# Shaping a minibinder against a 2'-5' RNA ligase

A phenylalanine on a surface loop, flanked by a leucine and a proline, was the landmark of this site on the 2'-5' RNA ligase from Actinomycetes. Facing it was an 82-residue minibinder. All structures and binding outcomes described here came from computational prediction, not from measurement.

Target sequence: MTFGVAIAVPEPFGERLRARRASFGDPAAAQIPSHITLLPPDQVTEDGLDDLAARLEHVAARTAPFEVTLQGTGTFRPVSPVVFVAVSRGIAEAGVLAADLRAALDAPEPLFPFHPHVTVAHHLDDAALDHAYATLEDFGCDFDVTEVALYLHREGEGWSTHRTFALEGPRPG

Starting binder: MKKKRRRYMNIIIYRKDGSAIFEFKASEEVKNMTLKEILLAFDSQYDFDFSDEDVEDLLDRLDENEDEYVIVIEEVEDEEDD

Structure prediction before any mutation:
């Protein structure tokens, strides 16, 4: 099965962004909650799942909660047909967390720079992507990241949250 | 002698009239990959709903567009320290 590790966008912002993604005609909105990817999809077996969860929990237990700001839209076109809402605050903290998670899983170094974002339109034509870009250009919110989520993709079920792990590290004074 | 740590690949997509469209950095490991493999890895790294069909659609658009594109992949070494 496939797993991914992400920050879930908390309510009410998570559902607002998912509903917008659905309104643009992106069918992934029905299958994937709004999230900021920390580790890209990779494979895990049923037998390996508990060990994976324990490693993620260990990292979360020593990571302090931090604030994220989502602000404005971006795109990776023409390389990837995607429109996203950008992370404008909390990038460094999310990057450290992603690196610590990668190290805990002995995962290879990423091929491309860490660029945290929330996808709001993917796999659509340019007109629909332009519409998504303009519609959410003024979007903004702030929230605390207090947990990291382990997502699983199972045959026929789409993506779902398997477990969450609280960030319990000491906050800077 | 531990100063040569910052090799990376620079990938530039531009139109044949010379205008650059997109430029991004990648690990030096991509130098042994095809453009299709690089684009698949890029899309996969940033999203859970990655799809091979979207990369094929991108490659078709780059080939069939009247403003033909050129893709340059070059190795860059960071010579300056912070």
């Amino acid at each position: 099965m496939t797993f991914g590790v992400a920050i879930a966008v908390p309510e009410p912002f998570g559902e607002r962004l998912r509903a917008r993604r659905a309104s643009f005609g992106d069918p992934a909105a029905a299958q994937i909650p709004s999230h900021i990817t920390l580790l890209p999809p990779d494979q895990v077996t049923e037998d390996g799942l508990d060990d994976l969860a324990a490693r993620l929990e260990h990292v979360a237990a020593r990571t302090a909660p931090f604030e994220v700001t989502l602000q404005g839209t971006g795109t990776f076109r023409p390389v990837s047909p995607v429109v996203f809402v950008a992370v404008s605050r909390g990038i460094a903290e999310a990057g450290v967390l992603a690196a610590d998670l990668r190290a805990a899983l002995d995962a290879p170094e990423p091929l491309f720079p860490f660029h945290p974002h929330v996808t709001v339109a993917h796999h659509l034509d340019d007109a629909a992507l332009d519409h998504a870009y303009a519609t959410l250009e003024d979007f903004g919110c702030d929230f605390d990241v207090t947990e990291v989520a382990l997502y699983l993709h199972r045959e026929g079920e789409g993506w779902s949250t398997h477990r969450t792990f609280a960030l319990e590290g000491p906050r800077p004074g | 002698m531990k100063k040569k740590r910052r090799r990376y690949m620079n990938i530039i997509i531009y139109r044949k009239d010379g205008s650059a469209i997109f430029e991004f950095k990648a690990s030096e490991e991509v130098k042994n990959m095809t453009l299709k493999e690089i684009l698949l890895a890029f899309d996969s790294q940033y999203d859970f709903d990655f799809s091979d069909e979207d990369v094929e659609d991108l490659l078709d658009r780059l080939d069939e567009n009247e403003d033909e594109y050129v893709i340059v992949i070059e190795e860059v070494e960071d010579e300056e320290d912070d």

That landmark, target Phe112, was initially surrounded by binder Phe24, Ala26, Ile38, Ala41, Phe42, Gln45 and Tyr46. A second target loop, carrying Phe76, Pro78 and Val79, met binder side chains including Ile13, Phe22 and Leu58. Target His122, His123 and Asp126 offered polar partners.

Each step made one replacement in the baseline, meaning the best design up to that point.

## Step 1: Arg61Glu

Arg61, in the binder's third helix, formed a salt bridge with target Asp126 before its charge was reversed. The variant scored above the starting design and became the baseline.

Glu61 had no lasting partner on the target. Elsewhere, binder Glu29 reached target Leu111, while binder Leu39 left target Val79. These contacts did not readily explain the gain, but the salt bridge was apparently dispensable.

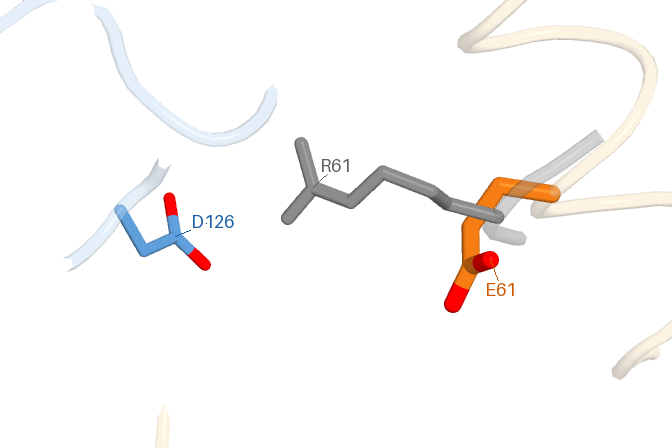
Arg61Glu is shown with target Asp126, with the old side chain in gray, the new one in orange and the target residue in blue. Only one of the repeated predictions is pictured each time, with dashes for its possible hydrogen bonds; a bond that most other predictions lack is treated as absent in the text.

## Step 2: Gln45Arg

In the binder's second helix, Gln45 lay against target Phe112 and hydrogen-bonded to the backbone of Leu111 and Phe112. Replacing it with arginine was expected to reduce affinity.

Arg45 still touched the ring, but bonded to the backbone of target Pro113 instead. The longer side chain probably overshot the groups that glutamine reached.

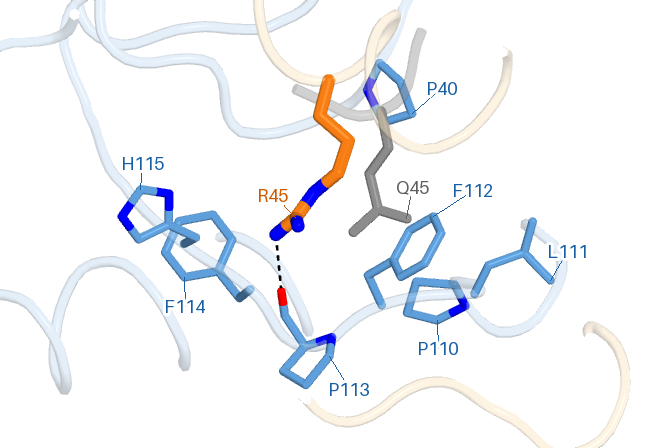
Gln45Arg is shown beside target Pro40 and the stretch from Pro110 to His115.

## Step 3: Asp54Tyr

Tyrosine replaced binder Asp54, a third-helix residue that touched target Pro81 and His123 and hydrogen-bonded to His122 and His123. This design scored below the baseline.

Tyr54 stayed against Pro81 and His123 but traded the histidine bonds for one to the backbone of target Pro78. A compact carboxylate seemed the better partner for these histidines.

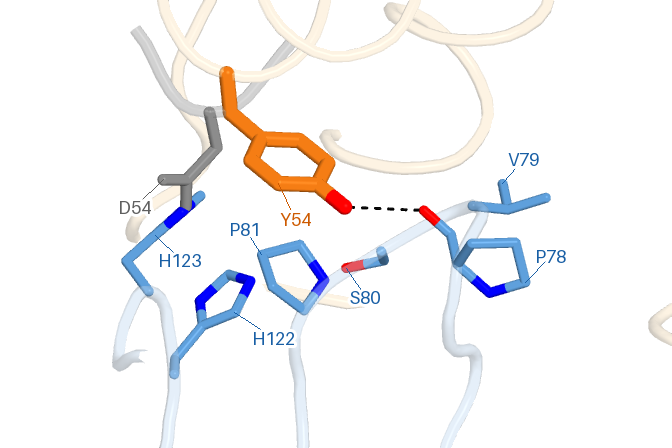
Asp54Tyr appears with target Pro78 to Pro81, His122 and His123.

## Step 4: Gln45Tyr

Binder Gln45, with its bonds to the backbone of target Leu111 and Phe112, was next changed to tyrosine. Predicted affinity fell, and glutamine stayed.

The ring contacted target Pro40, Pro110 and Phe112 and preserved the bond to Phe112. Like arginine, however, it lost the bond to Leu111, suggesting that the fit of glutamine's amide mattered more than added surface.

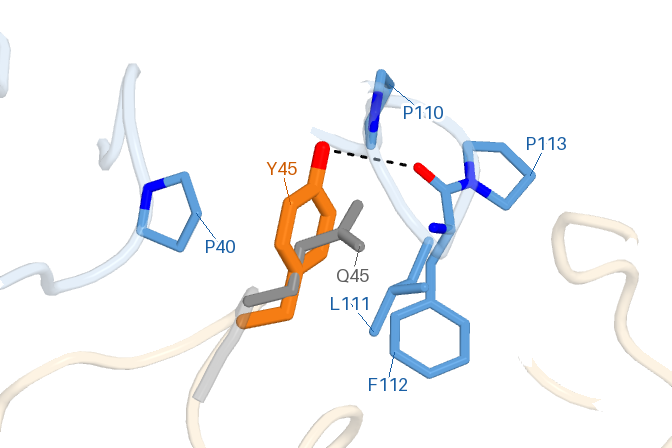
Gln45Tyr is drawn with target Pro40 and Pro110 to Pro113.

## Step 5: Tyr46Asp

Binder Tyr46, in the second helix, nestled among target Phe76, Phe112, His115 and His117, with hydrogen bonds to His117 and the Pro113 backbone. With aspartate in its place, the binder scored below the baseline.

Asp46 touched only His117, and neighboring binder Gln45 lost its bonds to the target backbone. A short, charged group probably could neither fill this aromatic niche nor steady its neighbor.

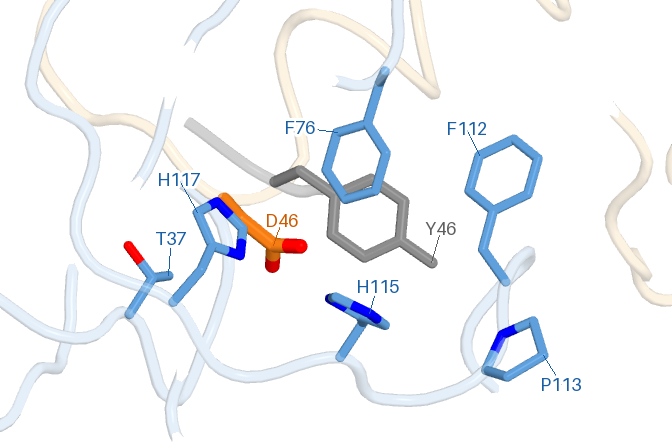
Tyr46Asp is shown among target Phe76, Phe112, Pro113, His115 and His117.

## Step 6: Ser44Lys

Ser44, on the same binder helix, only grazed target Pro40 and Pro41. Lysine here was expected to enhance affinity, and it joined Glu61 in the baseline.

Lys44 rested against Pro41, with no other contact changes. Lysine carries several methylene groups beneath its charge, and these plausibly reached a proline ring that serine was too short to cover.

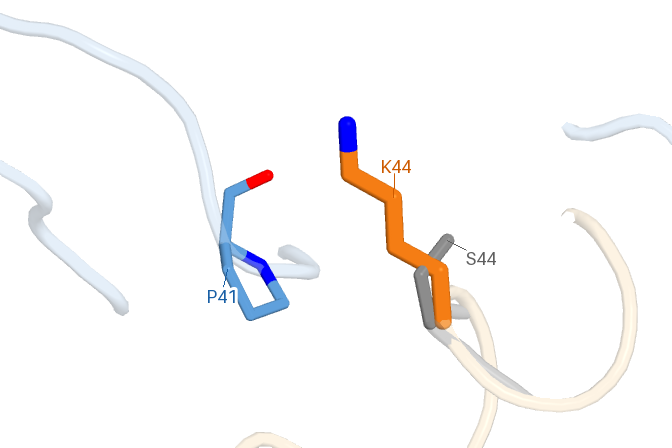
Ser44Lys is shown next to target Pro41.

## Step 7: Lys25Glu

Glutamate replaced Lys25, which sat in the binder's second strand and brushed target Leu111, Phe112 and Pro113. The result scored below the baseline.

Glu25 settled against Pro113, while binder Ile21 and Asp47 gained contact with target Pro78 and His122, respectively. The added contacts left the decline unexplained.

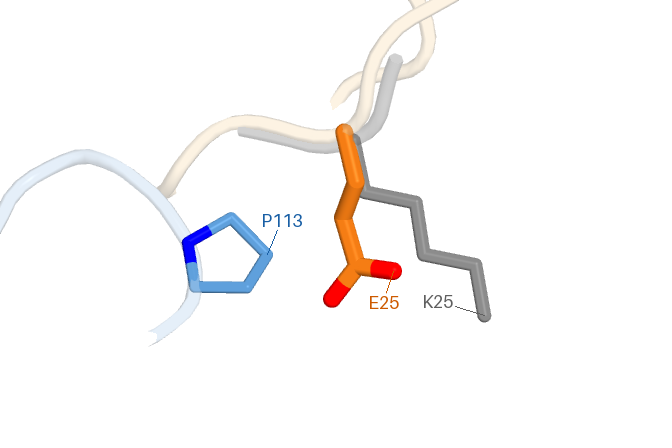
Lys25Glu appears alongside target Pro113.

## Step 8: Phe50Leu

The binder's loop residue Phe50, in only marginal contact with target His122, became leucine. The replacement was expected to reduce affinity and was dropped.

Leu50 made firmer contact with His122, so no lost partner accounted for the result. The larger ring may have helped support the binder's own loop.

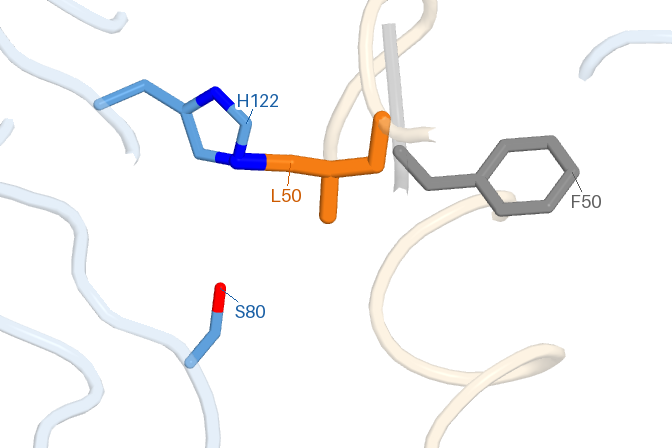
Phe50Leu is drawn with target Ser80 and His122.

## Step 9: Tyr14Arg

Tyr14, in the binder's first strand, had no persistent contact with the target. An arginine there scored above the baseline and was carried forward with Lys44 and Glu61.

Arg14 itself merely skimmed target Pro78. However, binder Arg15 formed a salt bridge with target Asp126, and binder Leu39 returned to target Val79. The benefit was probably indirect, arising from how the binder sat on the site.

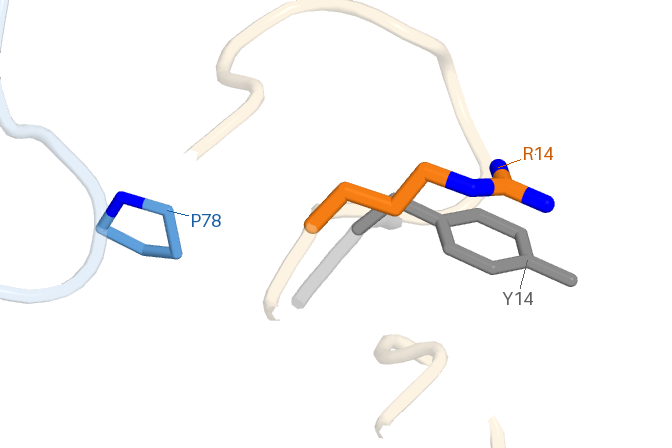
Tyr14Arg is shown near target Pro78, with the old binder superimposed on the new pose.

## Step 10: Phe22Tyr

Phe22, in the binder's second strand, leaned on target Phe76 and Val79. Tyrosine added a hydroxyl to its ring, and the design scored far below the baseline.

Tyr22 kept both partners, but binder Ala20 lost target Arg77, and binder Phe24 moved from target Phe76 and His115 to Phe112. Burying a hydroxyl without a hydrogen-bond partner is costly, and that may have unsettled this nonpolar cluster.

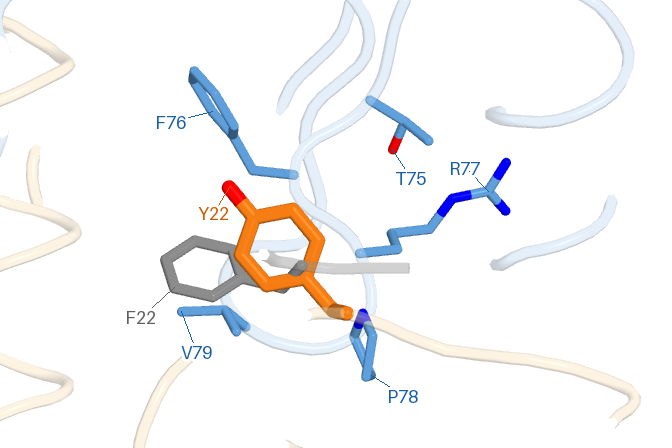
Phe22Tyr is shown against target Thr75 to Val79.

## Step 11: Ala20Pro

Proline took the place of binder Ala20, which met target Arg77 and Pro78 from the second strand. A large reduction in affinity was predicted.

Pro20 held neither contact, the binder shifted, and its Arg15 lost the salt bridge to target Asp126. Proline restricts backbone angles and lacks an amide hydrogen, so it likely distorted the strand.

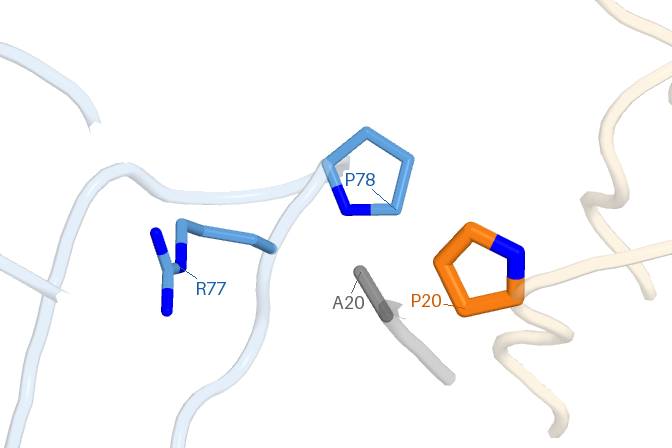
Ala20Pro appears with target Arg77 and Pro78.

## Step 12: Asp47Gly

Binder Asp47, in the loop after the second helix, touched target Pro41. Changing it to glycine left the design scoring far below the baseline.

Gly47 made no stable contact. The binder moved, separating its Ile13 from target Val79 and its Arg15 from Asp126. Glycine's flexibility may have loosened a loop that helped position the interface.

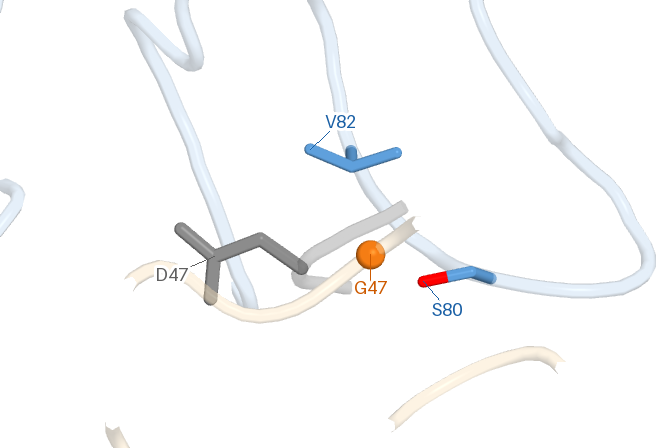
Asp47Gly is shown with target Ser80 and Val82, with the old binder overlaid on the new pose.

## Step 13: Phe42Lys

Lysine was substituted for binder Phe42, a second-helix ring lying against target Phe112. This was expected to reduce affinity sharply.

Lys42 reached both Val79 and Phe112 on the target, but the binder was displaced and its Ile13, Arg15 and Ala20 lost contacts. Unlike position 44, this position probably forced lysine's charge into hydrophobic surroundings.

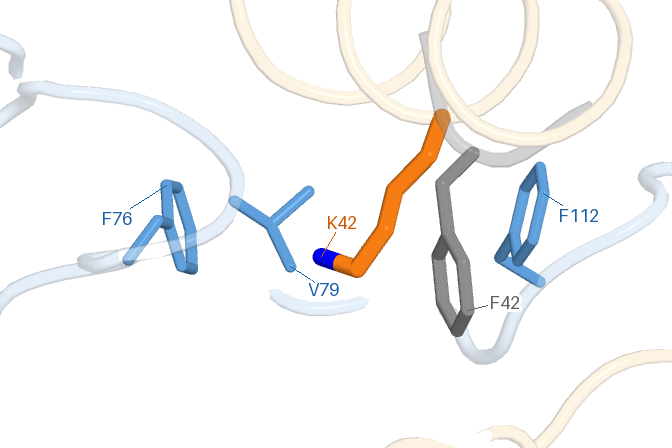
Phe42Lys is drawn among target Phe76, Val79 and Phe112.

## Step 14: Tyr69Glu

From the binder's third strand, Tyr69 rested on target Pro78. Its replacement by glutamate scored far below the baseline.

Glu69 did not engage the target, and the binder resettled with its Ile21 and Phe22 against Pro78. Aromatic faces pair well with proline rings, an interaction that a carboxylate presumably could not supply.

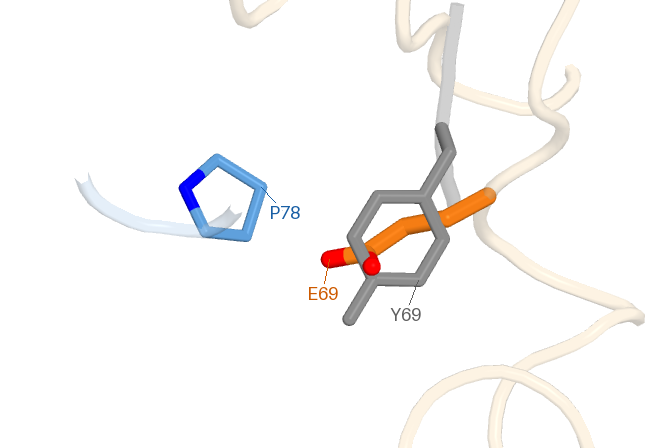
Tyr69Glu is shown beside target Pro78.

## Step 15: Ile13Leu

Binder Ile13, which contacted target Val79 from the first strand, was exchanged for its isomer leucine. Expected affinity dropped steeply.

Leu13 met target Pro78 instead, and the binder changed position, losing its Arg15 salt bridge. Since size and hydrophobicity were nearly unchanged, the likely cause was shape: isoleucine branches next to the backbone, which also suits strands.

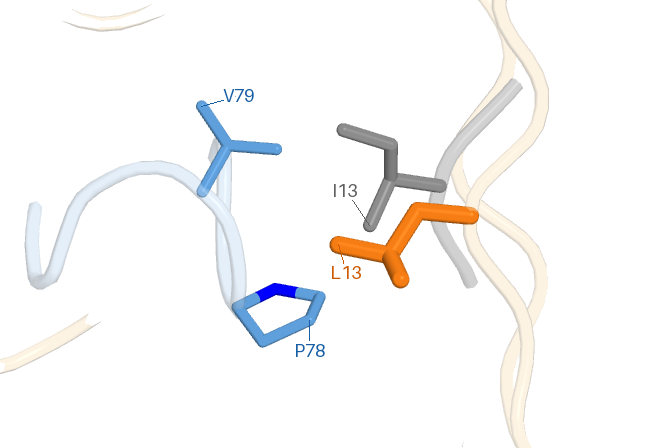
Ile13Leu appears with target Pro78 and Val79.

## Step 16: Leu58Phe

Leu58, in the binder's third helix, also touched target Val79. Enlarging it to phenylalanine gave a design that scored below the baseline.

Phe58 spanned target Pro78 and Val79, but the binder shifted, and its Arg15, Ala20 and Phe24 parted from target Asp126, Arg77 and Phe76, respectively. The extra bulk seemed to cost more elsewhere than it gained locally.

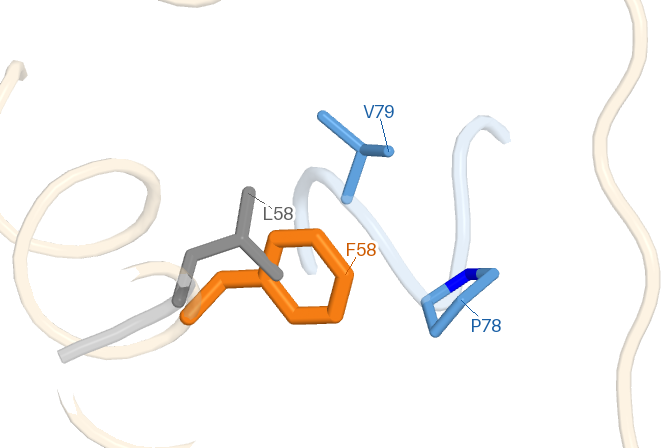
Leu58Phe is drawn next to target Pro78 and Val79.

## Step 17: Ile11Ala

Ile11, in the binder's first strand, made only glancing contact with target Phe112. Trimming it to alanine was expected to reduce affinity greatly.

Ala11 had no regular target partner, binder Phe24 left target Phe76 and His115, and the binder's Arg15 salt bridge disappeared. Isoleucine may have been bracing the interface side chains from within the binder's core.

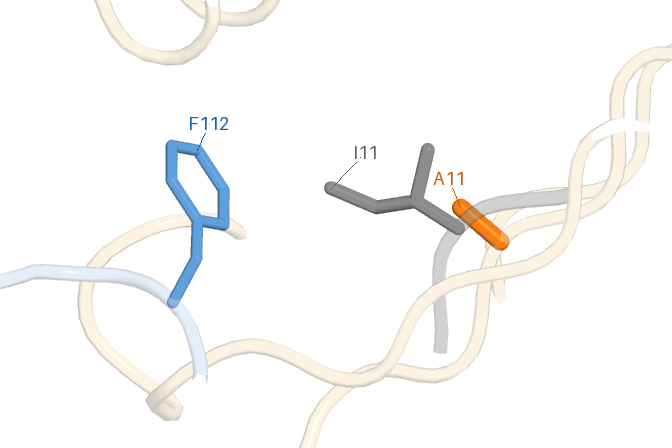
Ile11Ala is shown with target Phe112.

## The resulting design: Tyr14Arg/Ser44Lys/Arg61Glu

The best design overall was Tyr14Arg/Ser44Lys/Arg61Glu. It scored far above the starting binder, and its interface was predicted with confidence.

Final sequence: MKKKRRRYMNIIIRRKDGSAIFEFKASEEVKNMTLKEILLAFDKQYDFDFSDEDVEDLLDELDENEDEYVIVIEEVEDEEDD

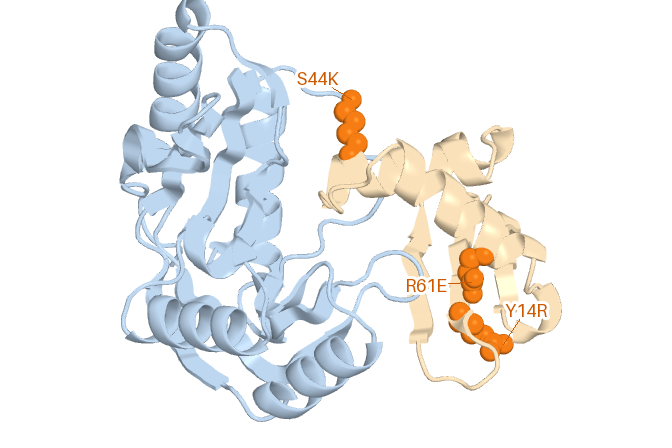
The whole final complex is shown with the target in pale blue, the binder in pale orange and the side chains that differ from the start as orange spheres.

## What this target wanted from a binder

The predictions favored closely fitted, mostly nonpolar coverage of two target loops. Around target Phe112, they preferred aromatic Phe42 and Tyr46 on the binder to the charged alternatives tried, and glutamine at position 45 for bonding to the target backbone. Binder Ser27, Glu29, Val30 and Met33 covered the adjacent Leu111, although these positions were never varied.

Along target Phe76 to Val79, the preferred binder residues were a beta-branched Ile13, a small Ala20, a hydroxyl-free Phe22, a medium-sized Leu58 and an aromatic Tyr69. Binder Ile11, Asp47 and Phe50 were also worth keeping, perhaps as structural support.

Elsewhere on the binder, the predictions favored arginine at 14, lysine at 25 and 44, aspartate at 54 and glutamate at 61. Target Asp126 ended up paired with binder Arg15, though no step isolated the value of that bridge.

The changes to avoid, by these predictions, were charges in place of interface rings, proline in the contacting strand, glycine at loop position 47, and even small alterations of shape or polarity facing target Val79. Extra contacts alone were a poor guide, since several replacements touched more of the target yet were expected to reduce affinity.